Scientist: A binder here has to cover greasy side chains, satisfy the backbone of a strand edge and accommodate the charges scattered around both. Our target is a solute-binding protein family 5 domain-containing protein from Xanthobacter autotrophicus.

The target sequence is: MVQFEAHHQRLSREAPASSQGRVSEAKASGFAERAVEGVRVLTLRRDVTWTDGVQTAAIDALLIGPDASFSVVSDADDPADAQADFAQFLPRLIDLVLQTR

The starting minibinder is: GYEIVVPYESEEERKKLLERAEKLAEKLREMGYKAEVYEVPEIGFIIIEIKNLPDEFDYEINEKLKKLAKEEFAPVYKGKRPPNPFIVAVRENV

Folding the sequences together gives this model.
């Protein structure tokens, strides 16, 4: 398994180049891991500053089930909305992971 | 592969989102993707599966698909804040 935090920190450092200049800065923080119904849920917060000055936030998540893993992003203009959306639908995303082979 | 995962909370939303999901899948097929629409009614998701994308996470793919999905589904919400469609990269555990 790729180390989740290190992977996303590298992606954040590379975001200006990989976005073809649309992102001026990205930062990953707040790594957490928990288990829900036997699914490992790894999360972090990603803050992005775009070249037009807009700032956005996202929750990057890796859901590791017995047969499959989902890389999921929840984002919104408001970080509270990104977290609320992720929290609201996480139980259903867990169910989907568990039935994915 | 990638999935665009679209939650719904009501039968009215399901019908409107399914119609839009089929339109988005057709647009994706016109762009050369192998896109199919499925429902998982026991969970309340509509899923657009895209088979000819890598099973590894890629921010650029994620952003492209999310932009397309947000544009397609925007009319369903009529200015309300929608649940975000989730762009999911799915990989088999080894």
């Amino acid at each position: 398994m790729v180390q989740f935090e290190a992977h996303h920190q590298r992606l954040s450092r590379e975001a200006p180049a990989s976005s073809q200049g649309r992102v001026s800065e990205a930062k990953a923080s707040g790594f957490a891991e928990r288990a829900v119904e036997g699914v490992r849920v790894l999360t972090l917060r990603r803050d992005v500053t775009w070249t037009d000055g807009v700032q956005t936030a996202a929750i990057d998540a890796l859901l590791i089930g017995p047969d499959a893993s989902f890389s999921v992003v929840s984002d919104a203009d408001d970080p509270a909305d990104a977290q609320a959306d992720f929290a609201q639908f996480l139980p259903r995303l867990i169910d989907l992971v568990l039935q994915t082979r | 592969g990638y999935e665009i995962v679209v939650p719904y909370e009501s039968e009215e939303e399901r019908k409107k989102l399914l119609e839009r999901a089929e339109k988005l899948a057709e647009k994706l097929r016109e762009m050369g993707y192998k896109a199919e629409v499925y429902e998982v009614p026991e969970i309340g998701f509509i899923i657009i599966e895209i088979k000819n994308l890598p099973d590894e996470f890629d921010y650029e793919i994620n952003e492209k698909l999310k932009k397309l999905a947000k544009e397609e589904f925007a009319p369903v919400y009529k200015g309300k804040r929608p649940p975000n469609p989730f762009i999911v990269a799915v990989r088999e555990n080894v």

Colleague: Every structure and binding effect here comes from computational prediction, and none is measured. Each mutant carries swaps in the binder and is compared with the parent, the best design so far.

Scientist: Rate E42K+F86H+E92D: helps, hurts, or neutral?

Colleague: Predicted to hurt. Binder F86, on the pairing strand, rests against target V72, S74 and F89, whereas the more polar histidine only grazes target V73. The other swaps remove marginal contacts, so lost nonpolar packing is the likeliest cause.

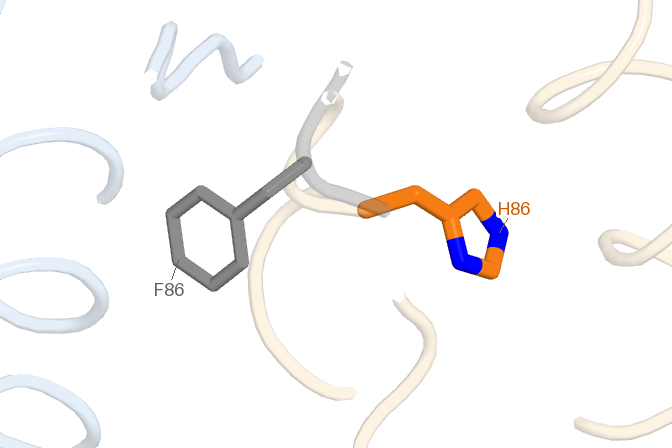
F86H, with the old binder laid onto the new pose and no target residue near enough to draw; close-ups show old side chains gray, new ones orange and target residues blue. Each close-up shows one of several predicted models, with close polar atoms joined by dashes; a bond that most other predictions lack is treated as absent in the text.

Scientist: V88R+R91V: keep or toss, binding-wise?

Colleague: Toss; predicted binding worsens. Binder V88 covers target F70 and V72, a greasy spot that probably suits arginine poorly. Further along that strand, position 91 loses its backbone hydrogen bond to target S69.

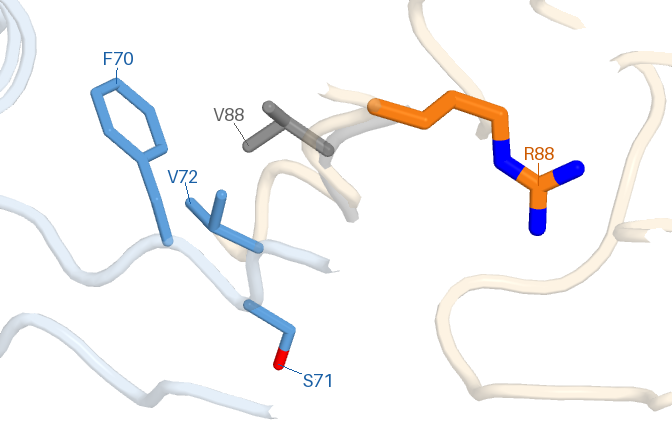
V88R beside target F70, S71 and V72.

Scientist: Is binding gained or reduced with I43Q+F45R+A89T?

Colleague: Greatly reduced, as modelled. In the parent, binder I43 and F45 lie against the target helix carrying R92 and L96, and A89 pairs with target S71. The mutant cannot be placed reliably, so blaming polar groups on that helix is only an inference.

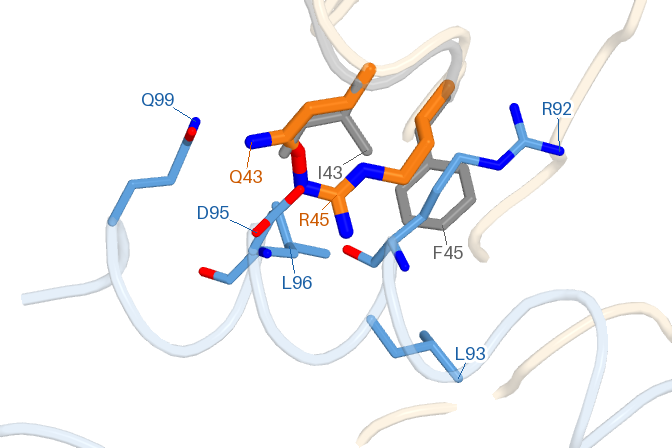
I43Q and F45R, laid onto the parent's pose, near target R92, L93 and L96.

Scientist: How would P7Y+N84H change the interaction with the target?

Colleague: It is expected to weaken it sharply. Tyrosine on the binder's first strand adds a hydrogen bond to target Q88, but neighboring binder Y8 and E9 lose their bonds to target R92. Histidine in the loop at 84 still bonds to target D85 but releases the D75 backbone. The larger rings may disturb both areas.

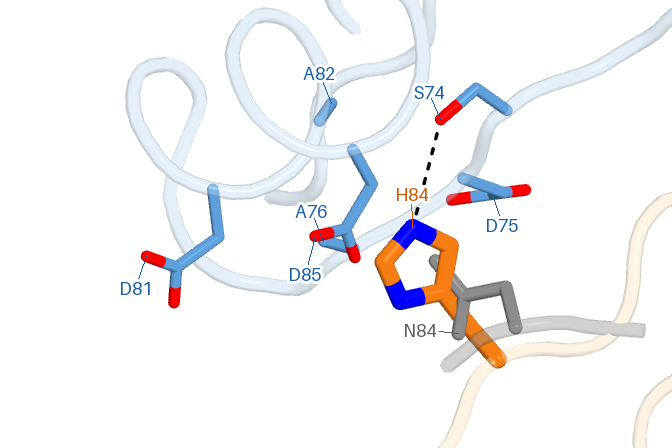
N84H near target D75 and D85.

Scientist: Does P83I+E92K help, hurt, or do neither?

Colleague: It is predicted to help, and becomes the parent. Isoleucine in the loop keeps proline's contact with target F89. Binder E92 only skims target D67 and A68, while lysine reaches the target's tail at T100 and R101. Binder I87 also gains backbone pairing with target V73, so the benefit may come from a longer joint between the strands.

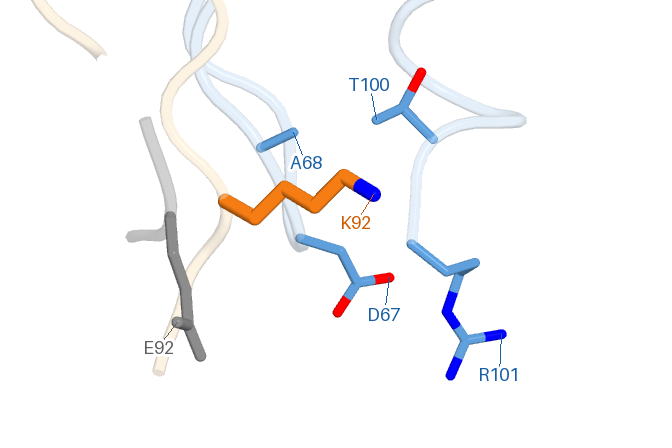
E92K with target D67, A68, T100 and R101.

Scientist: Keep or toss E60Q+E63P+R91K?

Colleague: Predicted binding is about the same, so the parent stays. Helical position 60 trades a salt bridge with target R22 for contact with S19 and Q20. Proline at 63 still meets target W50, and lysine at 91 retains the pairing with target S69, which uses only backbone atoms.

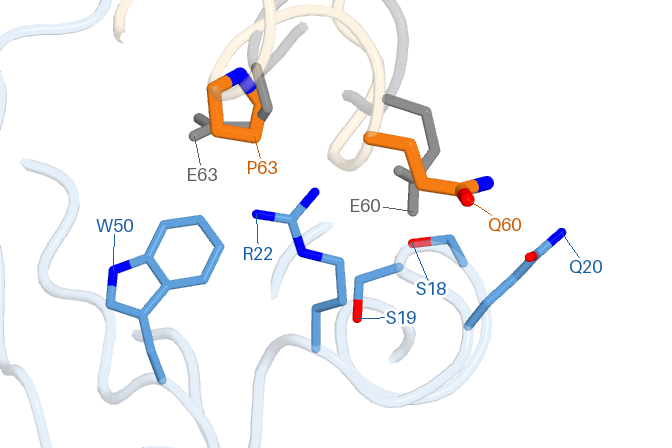
E60Q and E63P near target S19, Q20, R22 and W50.

Scientist: Does E3M+N62V+N93H gain or lose binding?

Colleague: It gains, by prediction, and all three carry forward. Methionine on the first strand settles against target F70, which glutamate hardly reaches. Valine offers target V73 a greasier partner than asparagine. Histidine, just past the pairing strand, keeps the bonds to target P66 and D67 and adds S69 and A68 contacts. Any of them could contribute.

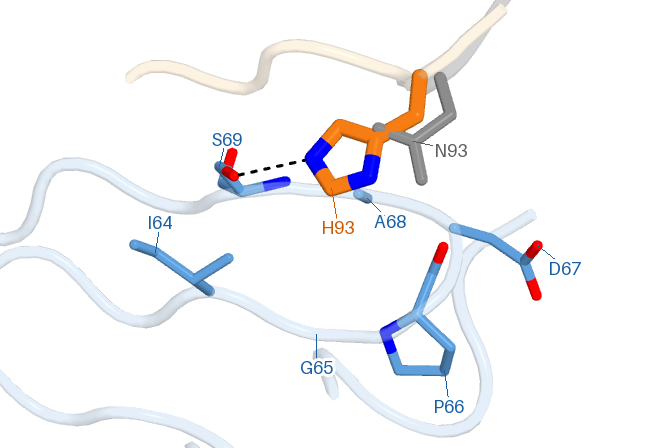
N93H beside target P66, D67, A68 and S69.

Scientist: What would P82N+I83D+P85I do to the interaction?

Colleague: Little is expected to change, and the parent stands. Aspartate at 83 lets go of target F89, but N82 and I85 in the same binder loop both pick it up. The pose shifts, and the gains and losses may cancel.

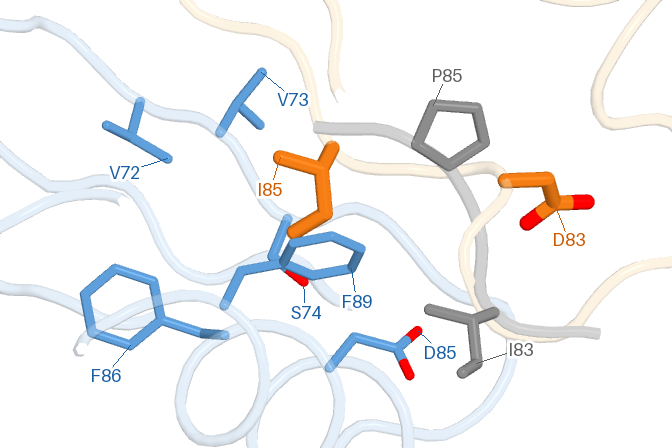
P85I and I83D near target S74, D85 and F89.

Scientist: How do you rate E42K+F45E+E60R?

Colleague: It hurts badly in the prediction. Glutamate at 45 still touches target R92 but abandons L93 and L96, which probably need a nonpolar partner. Arginine at 60 exchanges the salt bridge to target R22 for a bond to the S18 backbone. Position 42 stays peripheral.

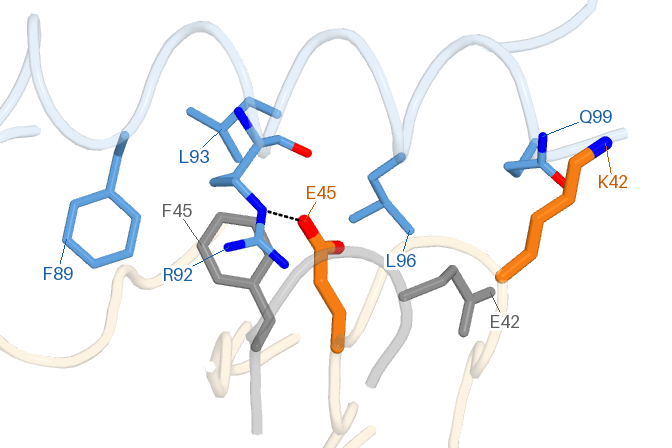
F45E and E42K near target R92, L93, L96 and Q99.

Scientist: Is M3A+V62N+H93N one to keep?

Colleague: No; modelled binding worsens. Alanine is too short to reach target F70, and N93 loses the bonds to target P66 and S69, though N62 still touches target V73. This supports the parent's trio without separating its members.

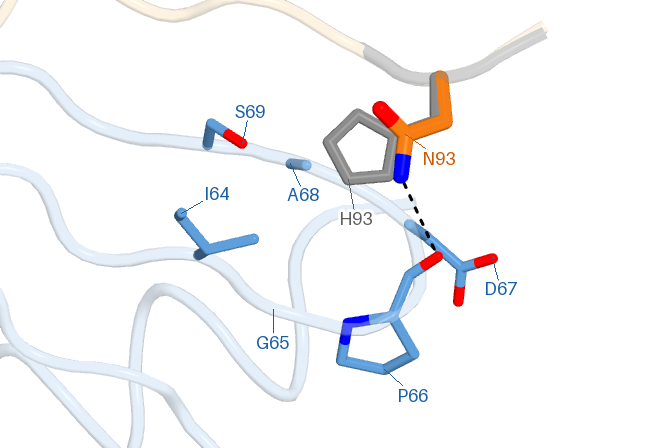
H93N beside target P66, D67 and S69.

Scientist: With K78E+A89N, is binding gained or reduced?

Colleague: Gained, as computed, making this the new parent. The contacts don't explain why: loop position 78 has no stable target contact either way, and N89 pairs with target S71 just as alanine does.

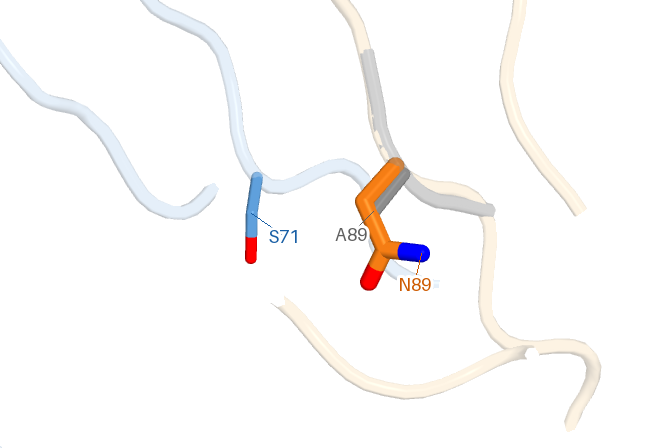
A89N opposite target S71.

Scientist: How would I43L+N89I+H93K affect the interaction?

Colleague: It is predicted to weaken it. Leucine keeps contact with target D95 and L96. However, I89 trades backbone pairing with target S71 for contact with F70, and K93 loses histidine's whole network. The pose shifts, perhaps because the strand is less well anchored.

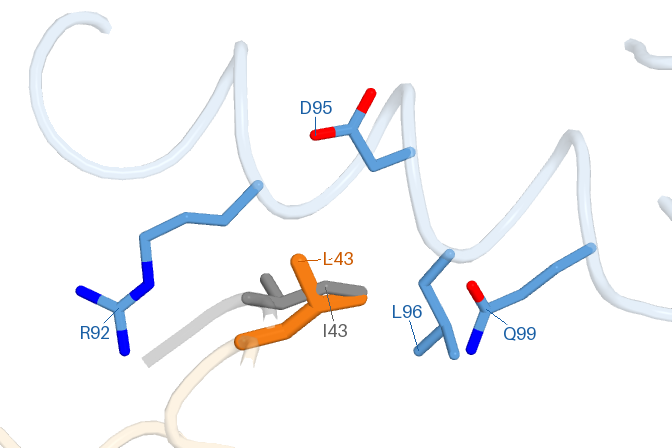
I43L against target R92, D95 and L96.

Scientist: Helpful, harmful or neutral: F45D+I83K+F86W?

Colleague: Harmful, by prediction. Aspartate forms a salt bridge with target R92 but leaves L93 and L96, while binder E9 loses its own bridge to that arginine. Lysine leaves target F89, and tryptophan keeps most of phenylalanine's contacts but misses target L93. The new charge pair apparently cannot repay those losses.

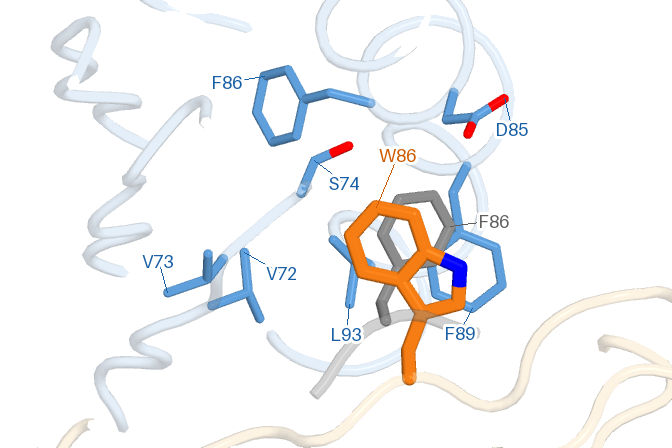
F86W among target V72, S74, F86, F89 and L93.

Scientist: Would you keep or toss E42H+F86L+H93N?

Colleague: Toss; binding is expected to fall. H42 gains a hydrogen bond to target Q99, and N93 stays well connected to the target loop around D67. The smaller leucine loses target V72, D85 and F86, which makes it the main suspect.

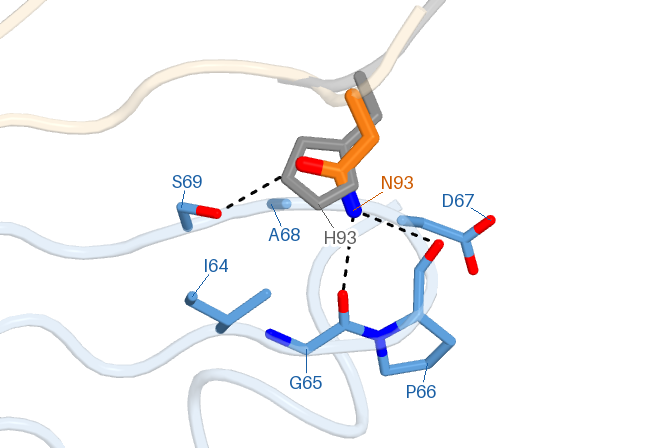
H93N near target G65, P66, D67 and S69.

Scientist: Is binding raised or lowered by R81Y+F86M?

Colleague: Lowered, as modelled. Binder R81 reaches from its loop to form salt bridges with target D81 and D85, and uncharged tyrosine makes no lasting contact. Methionine retains target V72, S74, F89 and L93 but loses D85 and F86. Either loss could matter.

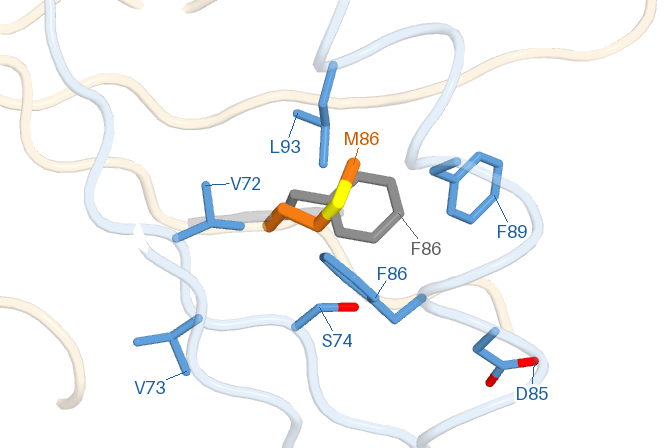
F86M among target V72, S74, F86, F89 and L93.

Scientist: How would the interaction respond to Y59P+R81G?

Colleague: It would weaken, the prediction says. Binder Y59, on a helix, hydrogen-bonds to target H8 and D60 and leans on L11 and R46. Proline, short and without a hydroxyl, keeps only L11. Glycine also forfeits the salt bridges at 81.

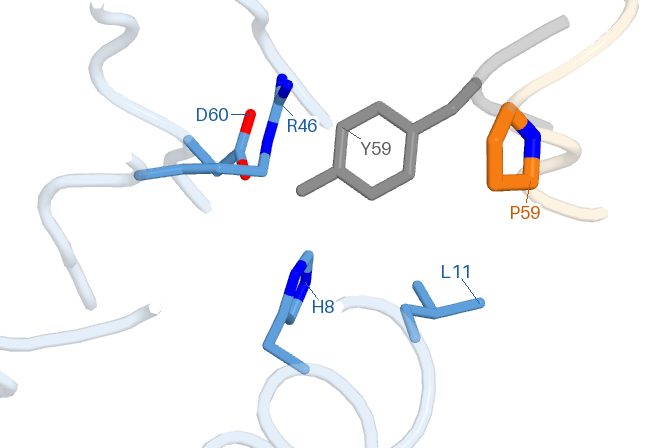
Y59P near target H8, L11, R46 and D60.

Scientist: Rate F45W+E63L for me.

Colleague: It is predicted to hurt a great deal. Tryptophan still contacts target R92, L93 and L96, and leucine still meets target W50. Yet binder Y8 and E9 lose their bonds to target R92, so the bigger ring may crowd that arginine.

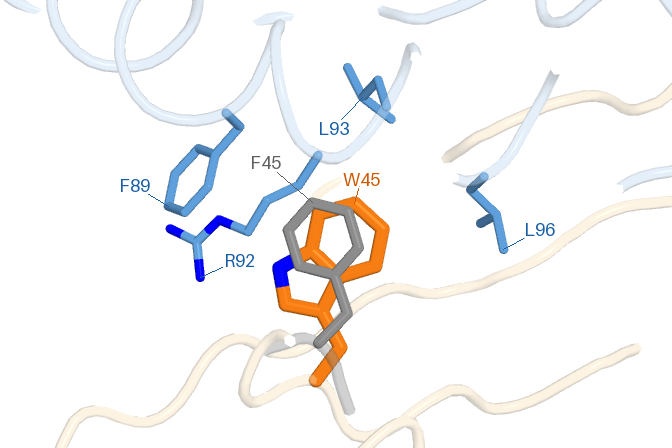
F45W against target F89, R92, L93 and L96.

Scientist: I43W+R81H+I83R: keep or toss?

Colleague: Toss; computed binding drops. Tryptophan gains hydrogen bonds to target R92 and Q99 but leaves L96. Arginine at 83 still touches target F89, while histidine at 81 loses both aspartate partners. The lost packing and charge pairing probably outweigh the new bonds.

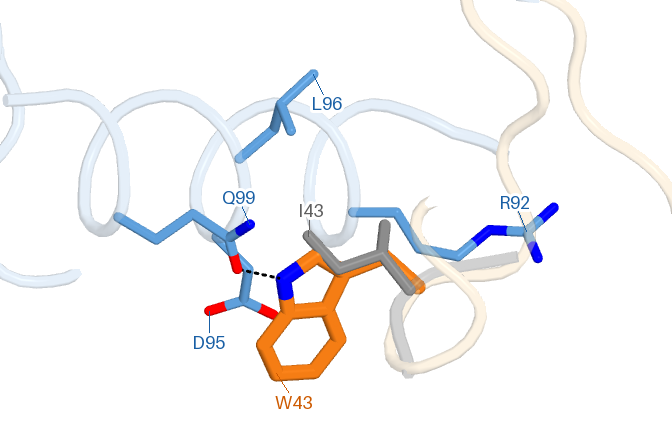
I43W near target R92, D95, L96 and Q99.

Scientist: Which design comes out best overall?

Colleague: The one carrying E3M+N62V+K78E+P83I+A89N+E92K+N93H. Its predicted binding is far better than the start's, and its modelled interface is confident.

Its sequence is: GYMIVVPYESEEERKKLLERAEKLAEKLREMGYKAEVYEVPEIGFIIIEIKNLPDEFDYEIVEKLKKLAKEEFAPVYEGKRPINPFIVNVRKHV

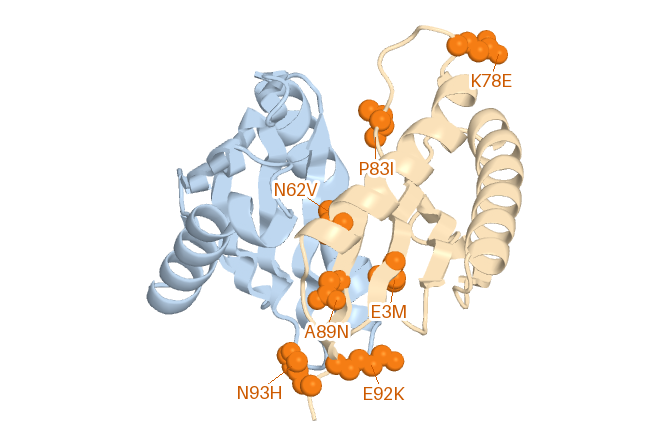
The final complex, target pale blue and binder pale orange, with side chains that differ from the start as orange spheres.

Scientist: So what does this target want from a binder?

Colleague: The predictions favor a strand whose backbone, at binder 87, 89, 91 and 93, pairs with target V73, S71, S69 and D67. Nonpolar side chains belong around it: binder M3, V88 and V90 over target F70, V62 on target V73, and phenylalanine at 86 between the target's strand and helix. Binder I43 and F45 cover that helix around L96.

At the rim, they favor binder E9 against target R92, arginine at 81 against target D81 and D85, and hydrogen bonds from binder Y59 and H93. Since the swaps come in groups, each preference is an inference. The predictions argue against charge at binder 45 or 88, extra bulk at 7 or 45 that may displace target R92, smaller residues at 86, and anything that breaks the strand pairing.